The target was a DUF2654 domain-containing protein, with this sequence: MNNITQEERDELQQKLMEAAEEQAIARANKIVRKNRREIERLKAHAGDAVLDNNFPAYKYAIEKLRAILKQPFTDEIILTCWNTSRKSVWDILNAGTSKI

The starting binder was an antibody Fv: VH: EVQLLESGGGLVQPGGSLRLSCAASGFTFSSFAMSWVRQAPGKGLEWVSSIMLEIGITYYADSVKGRFTISRDNSKNTLYLQMNSLRAEDTAVYYCARLPGPVDDSKEDRAVWGQGTTVTVSS VL: QAVLTQPASLSASPGASASLTCTLRSGISVELNSIYWYQQKPGSPPQYLLRYYSDSDKQQGSGVPSRFSGSKDASANAGILLISGLQSEDEADYYCMINLIRDSVFGGGTKLTVL

The two are predicted to dock like this:
């Protein structure tokens, strides 16, 4: 009658969550492919803004990126991104991969 | 023990040149950005120049751009500062320093300073 | 129009607290920068004290007593070094610094006198 075990119920929930995750990943990849040039332009603009200490330009670029990618952007998120981006830029300058 | 030891300071006339050296030991020199910081008599600290891990990436304070050249020789664990067209206002103790980046990396954020070498530019 | 401005001097009594400020130039936000603090005693090179970005992103220098702490006053656009329980050996020059990636900038320094 209603003889689904808790273990069977748990496994079904796991499979449903995995399928939803796969669909979310596929949608994200499609958005990235469709908007590749704009995403690359905005990433470059954000990097230049970090080098120039131009937070308003950085914020604009990140908000546009997150809007394209359907991701939230609050002031707290943007500030966290700023700090992470500054570390990433510094690490790139110190990675030993100079073009000169 | 991490150490930085500067040398090459001295007395020089305005318009003259000097080359400072900084011998590093006790750490993997080639893995760190390096800087020169100066302190005029009775004055505060002034950042002069930094060199990244790659030879082609250098930064300078506006007060020294075009006159000073920072360089490094990783095979000798040595940092250099070539100072040309020296002026009286360049008179200072020059420190070799390993300064932290803009964000803390917990393994590598301890600043290390040398003892300094004195440059006097006087007629 | 200095990038970092510190008062030239500050006096405080043994056992009291001193609050040393480091004000960033208009256009450079204290909230967007880690503030590094250094101590320098006469005849010696500077020594690292601590870094403060936020309460969850800060670092105490090795061997630096916990009575040294960092904070920020966002309304004043300033970093703050608090030294509590002042001792005579805390008499020194104190510098703040920020790393702007293409350059590093020091404040003018504060001479702390412990009377």
């Amino acid at each position: 009658m209603n003889n689904i075990t808790q273990e069977e119920r748990d496994e079904l929930q796991q499979k449903l969550m995995e399928a939803a995750e796969e669909q979310a990943i596929a949608r994200a990849n499609k958005i990235v492919r469709k908007n590749r040039r704009e995403i690359e332009r905005l990433k470059a603009h954000a990097g230049d803004a970090v080098l120039d200490n131009n937070f308003p330009a950085y914020k604009y670029a990140i908000e546009k990126l997150r809007a394209i990618l359907k991701q939230p952007f609050t002031d707290e998120i943007i500030l966290t991104c700023w700090n992470t981006s500054r570390k990433s830029v510094w690490d790139i300058l110190n990675a030993g991969t100079s073009k000169i | 023990e991490v150490q930085l030891l500067e040398s090459g300071g001295g007395l020089v006339q305005p318009g003259g040149s000097l080359r400072l050296s900084c011998a590093a030991s006790g750490f993997t020199f080639s893995s760190f950005a390096m800087s020169w910081v100066r302190q005029a008599p009775g004055k505060g600290l002034e950042w002069v120049s930094s060199i990244m891990l790659e030879i082609g990436i250098t930064y300078y304070a506006d007060s020294v751009k075009g006159r000073f050249t920072i360089s490094r020789d990783n095979s000798k664990n040595t940092l250099y500062l070539q100072m040309n067209s020296l002026r009286a206002e360049d008179t200072a103790v020059y420190y070799c320093a390993r300064l932290p980046g803009p964000v803390d990396d917990s393994k590598e954020d301890r600043a290390v300073w040398g003892q300094g070498t004195t440059v006097t530019v006087s007629s | 129009q200095a990038v970092l401005t510190q008062p030239a001097s500050l006096s405080a009594s043994p056992g009291a607290s001193a609050s040393l400020t480091c004000t960033l130039r208009s256009g450079i936000s204290v909230e967007l920068n880690s503030i590094y603090w250094y101590q320098q005693k006469p005849g010696s090179p500077p020594q690292y004290l601590l870094r403060y970005y936020s309460d969850s992103d800060k670092q105490q220098g090795s061997g630096v007593p916990s009575r040294f702490s960092g904070s920020k006053d966002a309304s004043a656009n300033a970093g703050i070094l608090l030294i509590s329980g002042l001792q005579s050996e805390d008499e020194a020059d104190y510098y703040c610094m920020i790393n702007l990636i293409r350059d590093s900038v020091f404040g003018g320094g504060t001479k702390l006198t412990v009377l």

The site combined a helical stretch of the target, from L79 to A95, with a shorter segment from V50 to P56. The VH loops gathered around target K87, W90, L93 and N94, while the VL loops met W82 and R86 and reached across to L51, D52 and F55. Binder residues carry a VH or VL label here, and numbering runs sequentially along each chain. The structures were computed, and every change in binding was a prediction rather than a measurement.

The first design combined VL Y53H and VL I101F, and predicted binding was greatly reduced. The tyrosine had rested against target N83, and the isoleucine against V89. The new complex could not be modelled reliably, so the replacements had no contacts to interpret. A rigid phenyl ring may have fitted poorly beside V89, but either substitution could have been responsible. The start remained the running best.

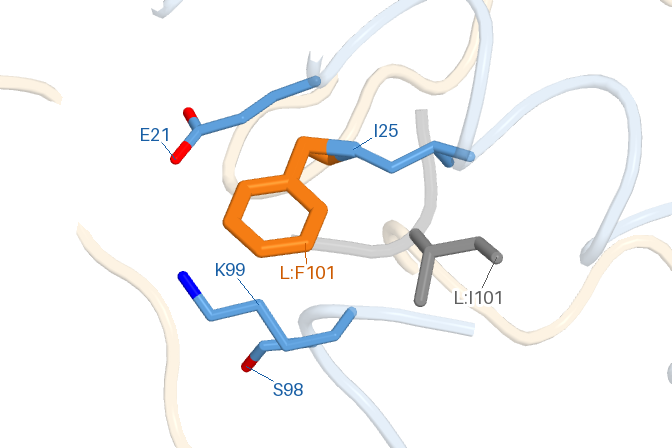
VL I101F is shown with the old binder laid onto the new pose, the old side chain gray, the new one orange, and target E21, I25, S98 and K99 blue. Dashes in these pictures mark polar contacts in a single prediction; the description keeps to bonds found in a majority of the models.

With VH D105N, predicted binding was essentially unchanged. The aspartate had formed a salt bridge with target K87, whereas the neutral asparagine lay against W90. Hydrogen bonds from VL D57 to target N83 and from the VL L100 backbone to target N53 also disappeared. The new packing may have offset those losses, and the substitution was not kept.

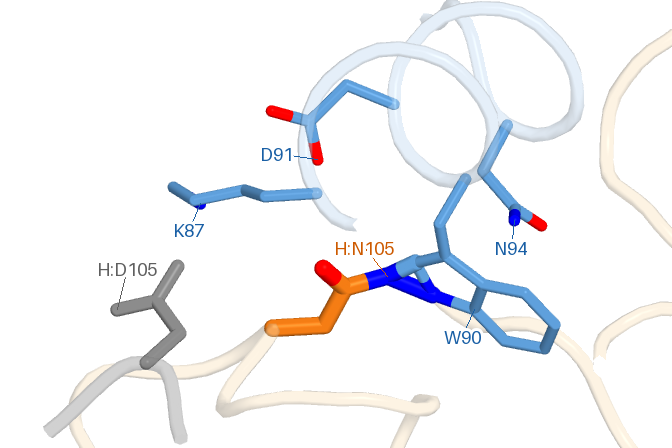
VH D105N is shown with target K87, W90, D91 and N94.

Next came VH A33D with VH L53V, and the modelled interface deteriorated sharply. The alanine had touched target W90 and the leucine N94, but the variant had no dependable placement. Burying a carboxylate against tryptophan would plausibly be costly, although the pairing left the cause open.

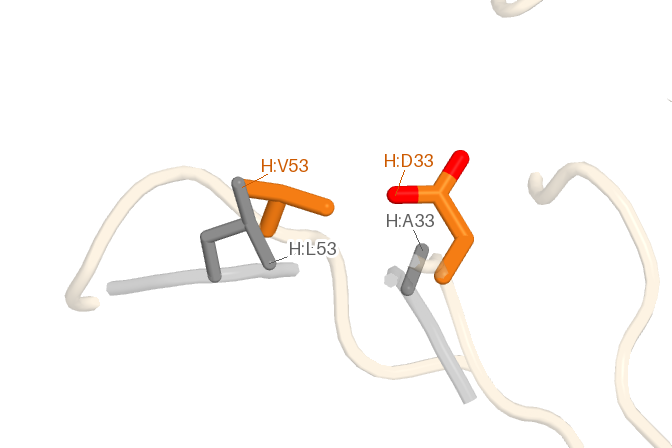
VH L53V and VH A33D are shown, with no target residue near enough to draw.

VL R102I, on its own, greatly reduced predicted binding. The arginine had done two jobs, lying against target L51 and forming a salt bridge with D52. Isoleucine could offer hydrocarbon but no charge. Its position was uncertain, yet the result suggested that arginine's reach and positive charge mattered here.

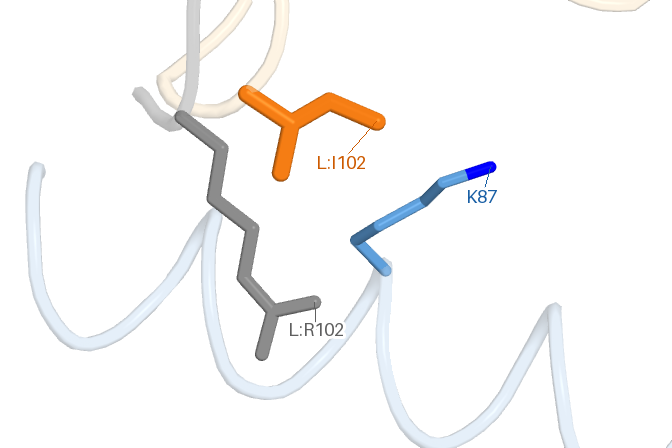
VL R102I appears with target K87, the old binder overlaid on the new pose.

VH I55T improved predicted binding. The isoleucine had made no lasting contact, while threonine packed against target L93 and hydrogen-bonded to its backbone. Backbone groups near the end of a helix often lack partners, which probably made a small hydroxyl side chain useful. This design became the running best.

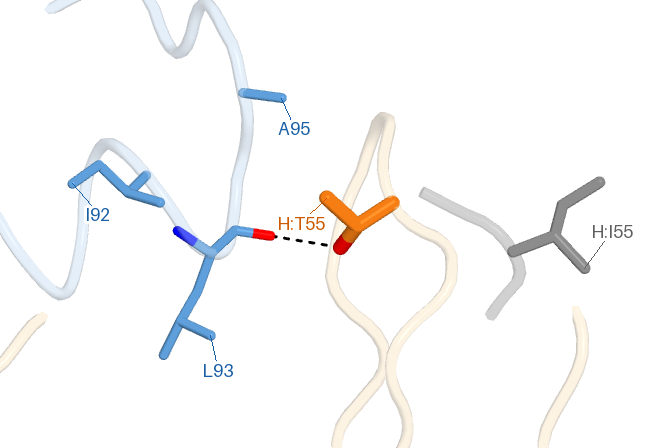
VH I55T is shown with target I92, L93 and A95.

Adding VL L32W and VL R102L made the modelled interface deteriorate severely. VL L32 had nestled against target F55 and W82, with backbone hydrogen bonds to W82 and R86, and the arginine had paired with D52. No trustworthy arrangement emerged afterwards. Losing the arginine could have been enough, as before, so the tryptophan's effect stayed unresolved.

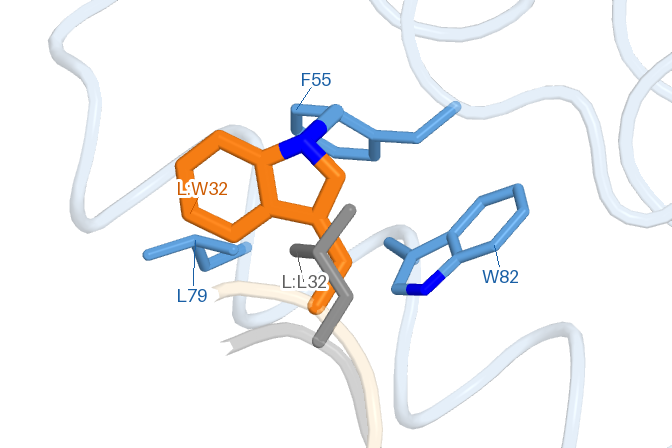
VL L32W is shown with target F55, L79 and W82.

For VH P102Y together with VH D104E, predicted binding fell steeply. The proline had lain against target R86 and W90, while the aspartate had no regular partner. The new contacts could not be established. Replacing a compact, rigid proline may have reshaped the third VH loop, although the glutamate could also have contributed.

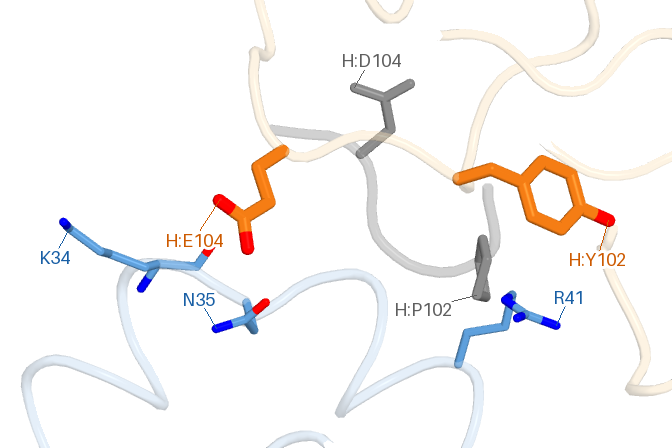
VH P102Y and VH D104E appear with target K34, N35 and R41, the old binder overlaid on the new pose.

VL L100A left predicted binding about the same. The leucine had hydrogen-bonded to target N53 through its backbone, and alanine simply packed there. Nearby, VL N33 switched its hydrogen bond from target R86 to N53, and VL L32 let go of W82, while VH V103 gained contact with R86 and K87. The leucine side chain seemed dispensable, but the running best stood.

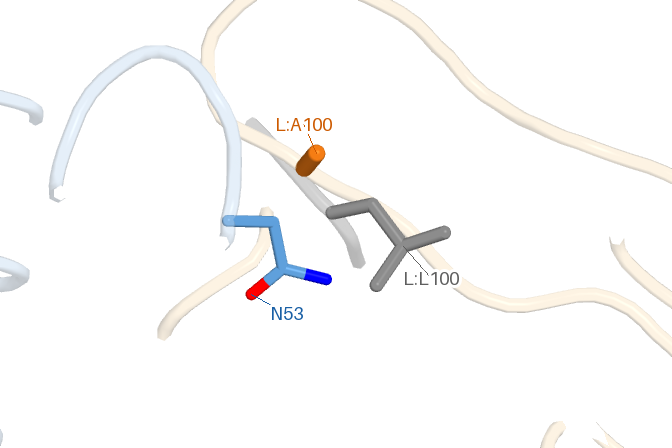
VL L100A is shown with target N53.

The design pairing VH Y59L with VL L100Y showed much reduced predicted binding. VH Y59 had only grazed target L93, and VL L100 had used its backbone to reach N53. Those contacts did little to explain so large a loss, and the new model was too uncertain to help.

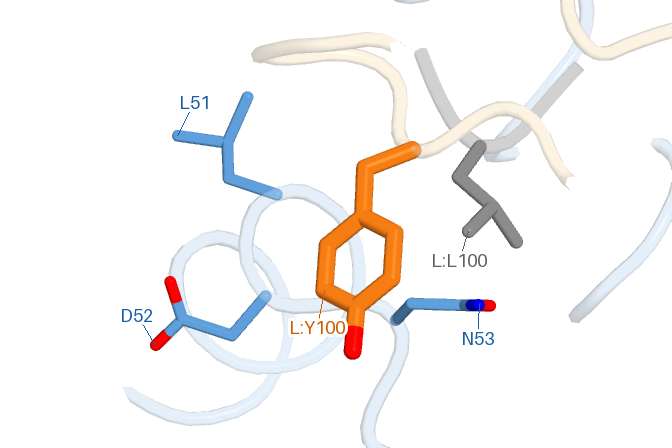
VL L100Y is shown with target L51, D52 and N53.

With VH A33L and VL L32F, the modelled interface deteriorated markedly. Both enlarged a residue already touching the target, the first at W90 and the second at F55 and W82. Crowding against these aromatic rings was a reasonable guess, but there was no reliable structure to confirm it at either position.

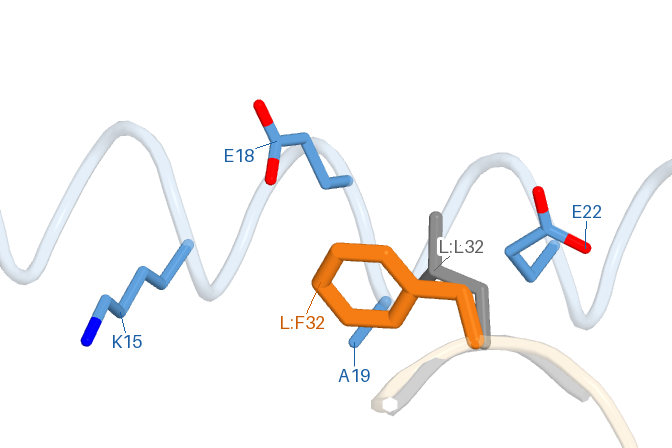
VL L32F appears with target K15, E18, A19 and E22, the old binder overlaid on the new pose.

VH E54D and VH P102A together strongly reduced predicted binding. The glutamate had touched target A95 and shared a backbone hydrogen bond with N94, and the proline had packed against R86 and W90. The variant's placement was unclear. Aspartate could in principle make the same backbone bond, which cast more suspicion on losing the proline.

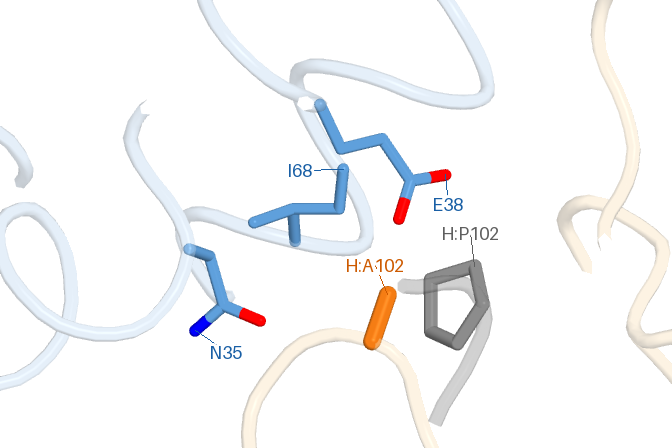
VH P102A appears with target N35, E38 and I68, the old binder overlaid on the new pose.

When VH Y59A was combined with VH D104E, predicted binding was greatly reduced, and no convincing complex was found. The tyrosine had merely brushed target L93 and the aspartate had lacked a consistent contact, so the interface offered no clear explanation. Either residue might have supported the shape of its own loop.

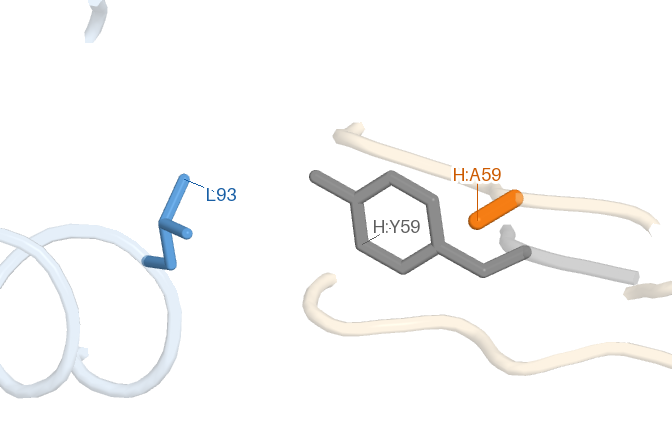
VH Y59A is shown with target L93.

VH A33F with VH T55Y brought a large deterioration in the modelled interface. Bulky rings replaced the methyl group beside target W90 and the threonine bonded to the L93 backbone. Neither ring could be located with confidence, and either might have overfilled a space suited to a small residue.

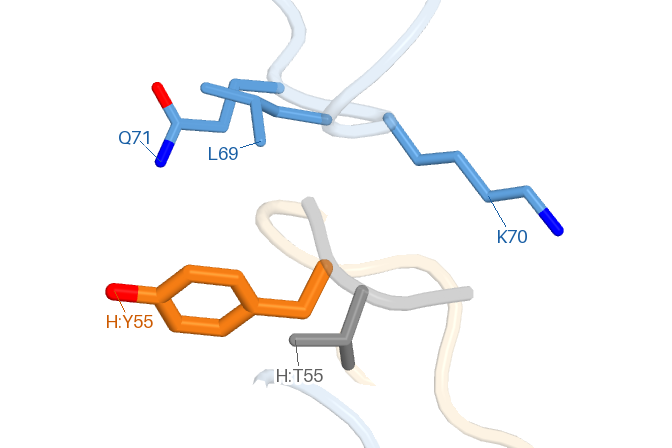
VH T55Y appears with target L69, K70 and Q71, the old binder overlaid on the new pose.

With VH V103S, predicted binding was improved. Valine had scarcely reached target N83, whereas serine hydrogen-bonded to it and packed against K87. A hydroxyl apparently suited this polar patch, enough to outweigh a lost backbone bond from VL L32 to target R86. The substitution joined VH I55T in the running best.

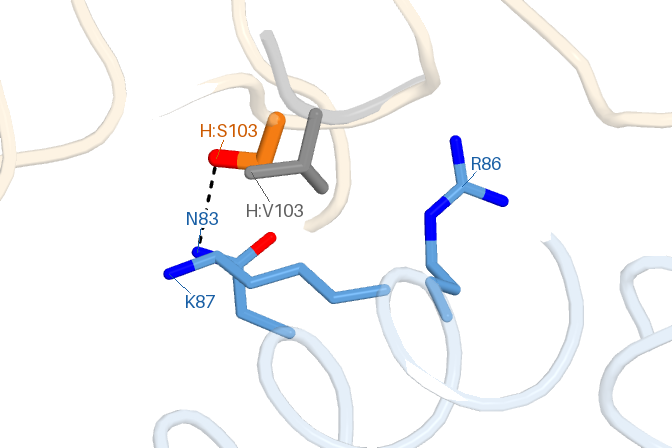
VH V103S is shown with target N83, R86 and K87.

VL L32A and VL L100G came together, and the modelled interface improved. Alanine preserved the packing against target F55 and W82 and the backbone bond to W82, while glycine gave up the bond to N53. Around them, VL S29 reached target F55 and VL N33 gained a hydrogen bond to N53. VL Y53 went from packing against target N83 to hydrogen-bonding with it, as VL D57 lost its own bond there. Smaller residues may have let the loops settle more favorably, though neither could be credited alone. Both were carried forward.

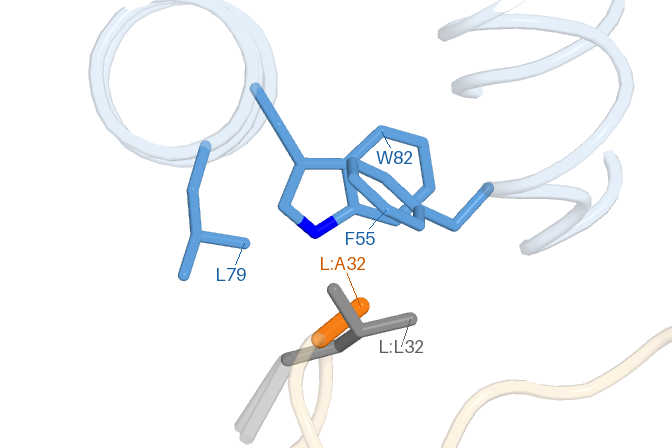
VL L32A is shown with target F55, L79 and W82.

The combination of VH L53G and VL E31I improved predicted binding. Leucine's packing against target N94 gave way to a backbone hydrogen bond from glycine. The glutamate had only skimmed L79, while isoleucine lay against F55, a natural partner for a hydrophobic side chain. The VH S31 backbone and VH M52 also engaged target N94, and VL I101 reached W90. The gain could have come from either substitution, and both entered the running best.

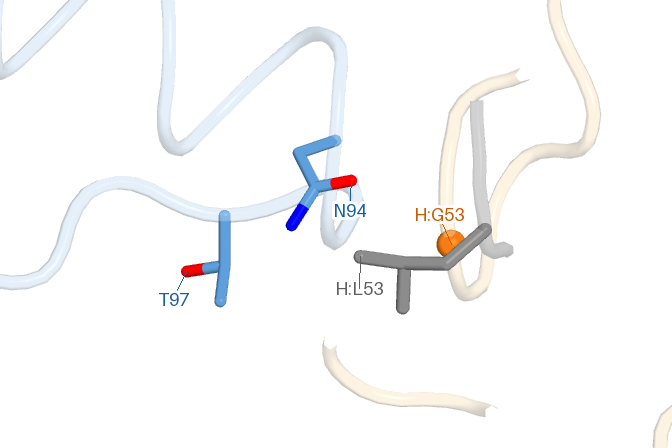
VH L53G is shown with target N94 and T97.

VH E54L made no appreciable difference to predicted binding. Leucine kept both the backbone hydrogen bond with target N94 and the packing against A95, suggesting that the charge mattered little here. The running best retained its glutamate.

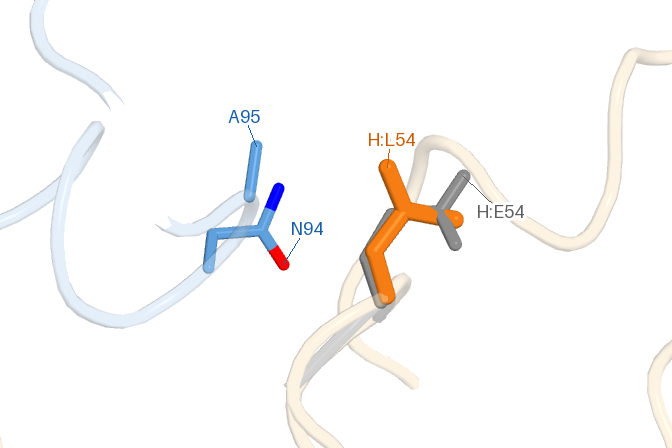
VH E54L is shown with target N94 and A95.

The best design overall carried VH L53G, I55T and V103S with VL E31I, L32A and L100G, and its predicted binding was greatly improved over the start, with a confidently modelled interface. Its sequence was: VH: EVQLLESGGGLVQPGGSLRLSCAASGFTFSSFAMSWVRQAPGKGLEWVSSIMGETGITYYADSVKGRFTISRDNSKNTLYLQMNSLRAEDTAVYYCARLPGPSDDSKEDRAVWGQGTTVTVSS VL: QAVLTQPASLSASPGASASLTCTLRSGISVIANSIYWYQQKPGSPPQYLLRYYSDSDKQQGSGVPSRFSGSKDASANAGILLISGLQSEDEADYYCMINGIRDSVFGGGTKLTVL

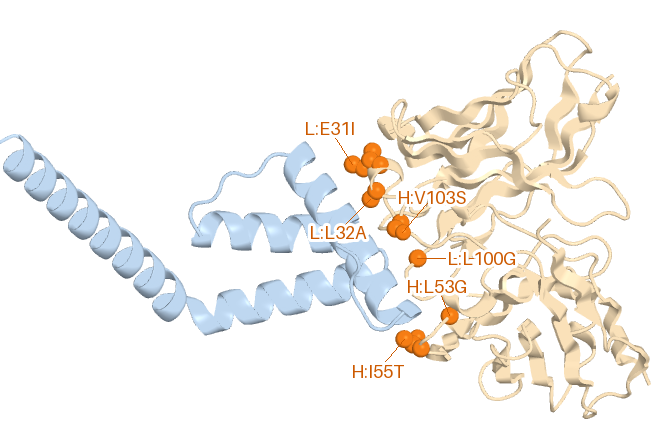
The whole final complex is shown with the target pale blue, the binder pale orange, and the side chains that differ from the start as orange spheres.

So what did this target want? The predictions favored nonpolar cover for target W90 and L93, supplied by VH A33, M52, I57 and P102 and by VL I101, which also reached V50, L51 and V89. At the helix end, they favored a small hydroxyl at VH 55 and backbone hydrogen bonds to target N94, including one from VH G53. Serine was preferred to valine at VH 103, beside target K87, although its hydrogen bond to N83 did not persist in the final model. Around target F55 and W82, the favored arrangement used hydrophobic VL I31 and compact VL A32, accompanied by glycine at VL 100. Of the salt bridges, VL R102 to target D52 looked important, whereas VH D105 to target K87 could be traded away.

The predictions argued most directly against replacing VL R102 with a hydrophobic residue. More tentatively, because the evidence came from paired substitutions, they discouraged bulk or charge at VH 33, aromatic rings at VH 55 and VL 32, 100 and 101, and changes to VH Y59, P102 or D104. Overall, they favored compact side chains where the loops met the target closely, with polar groups placed within reach of a partner.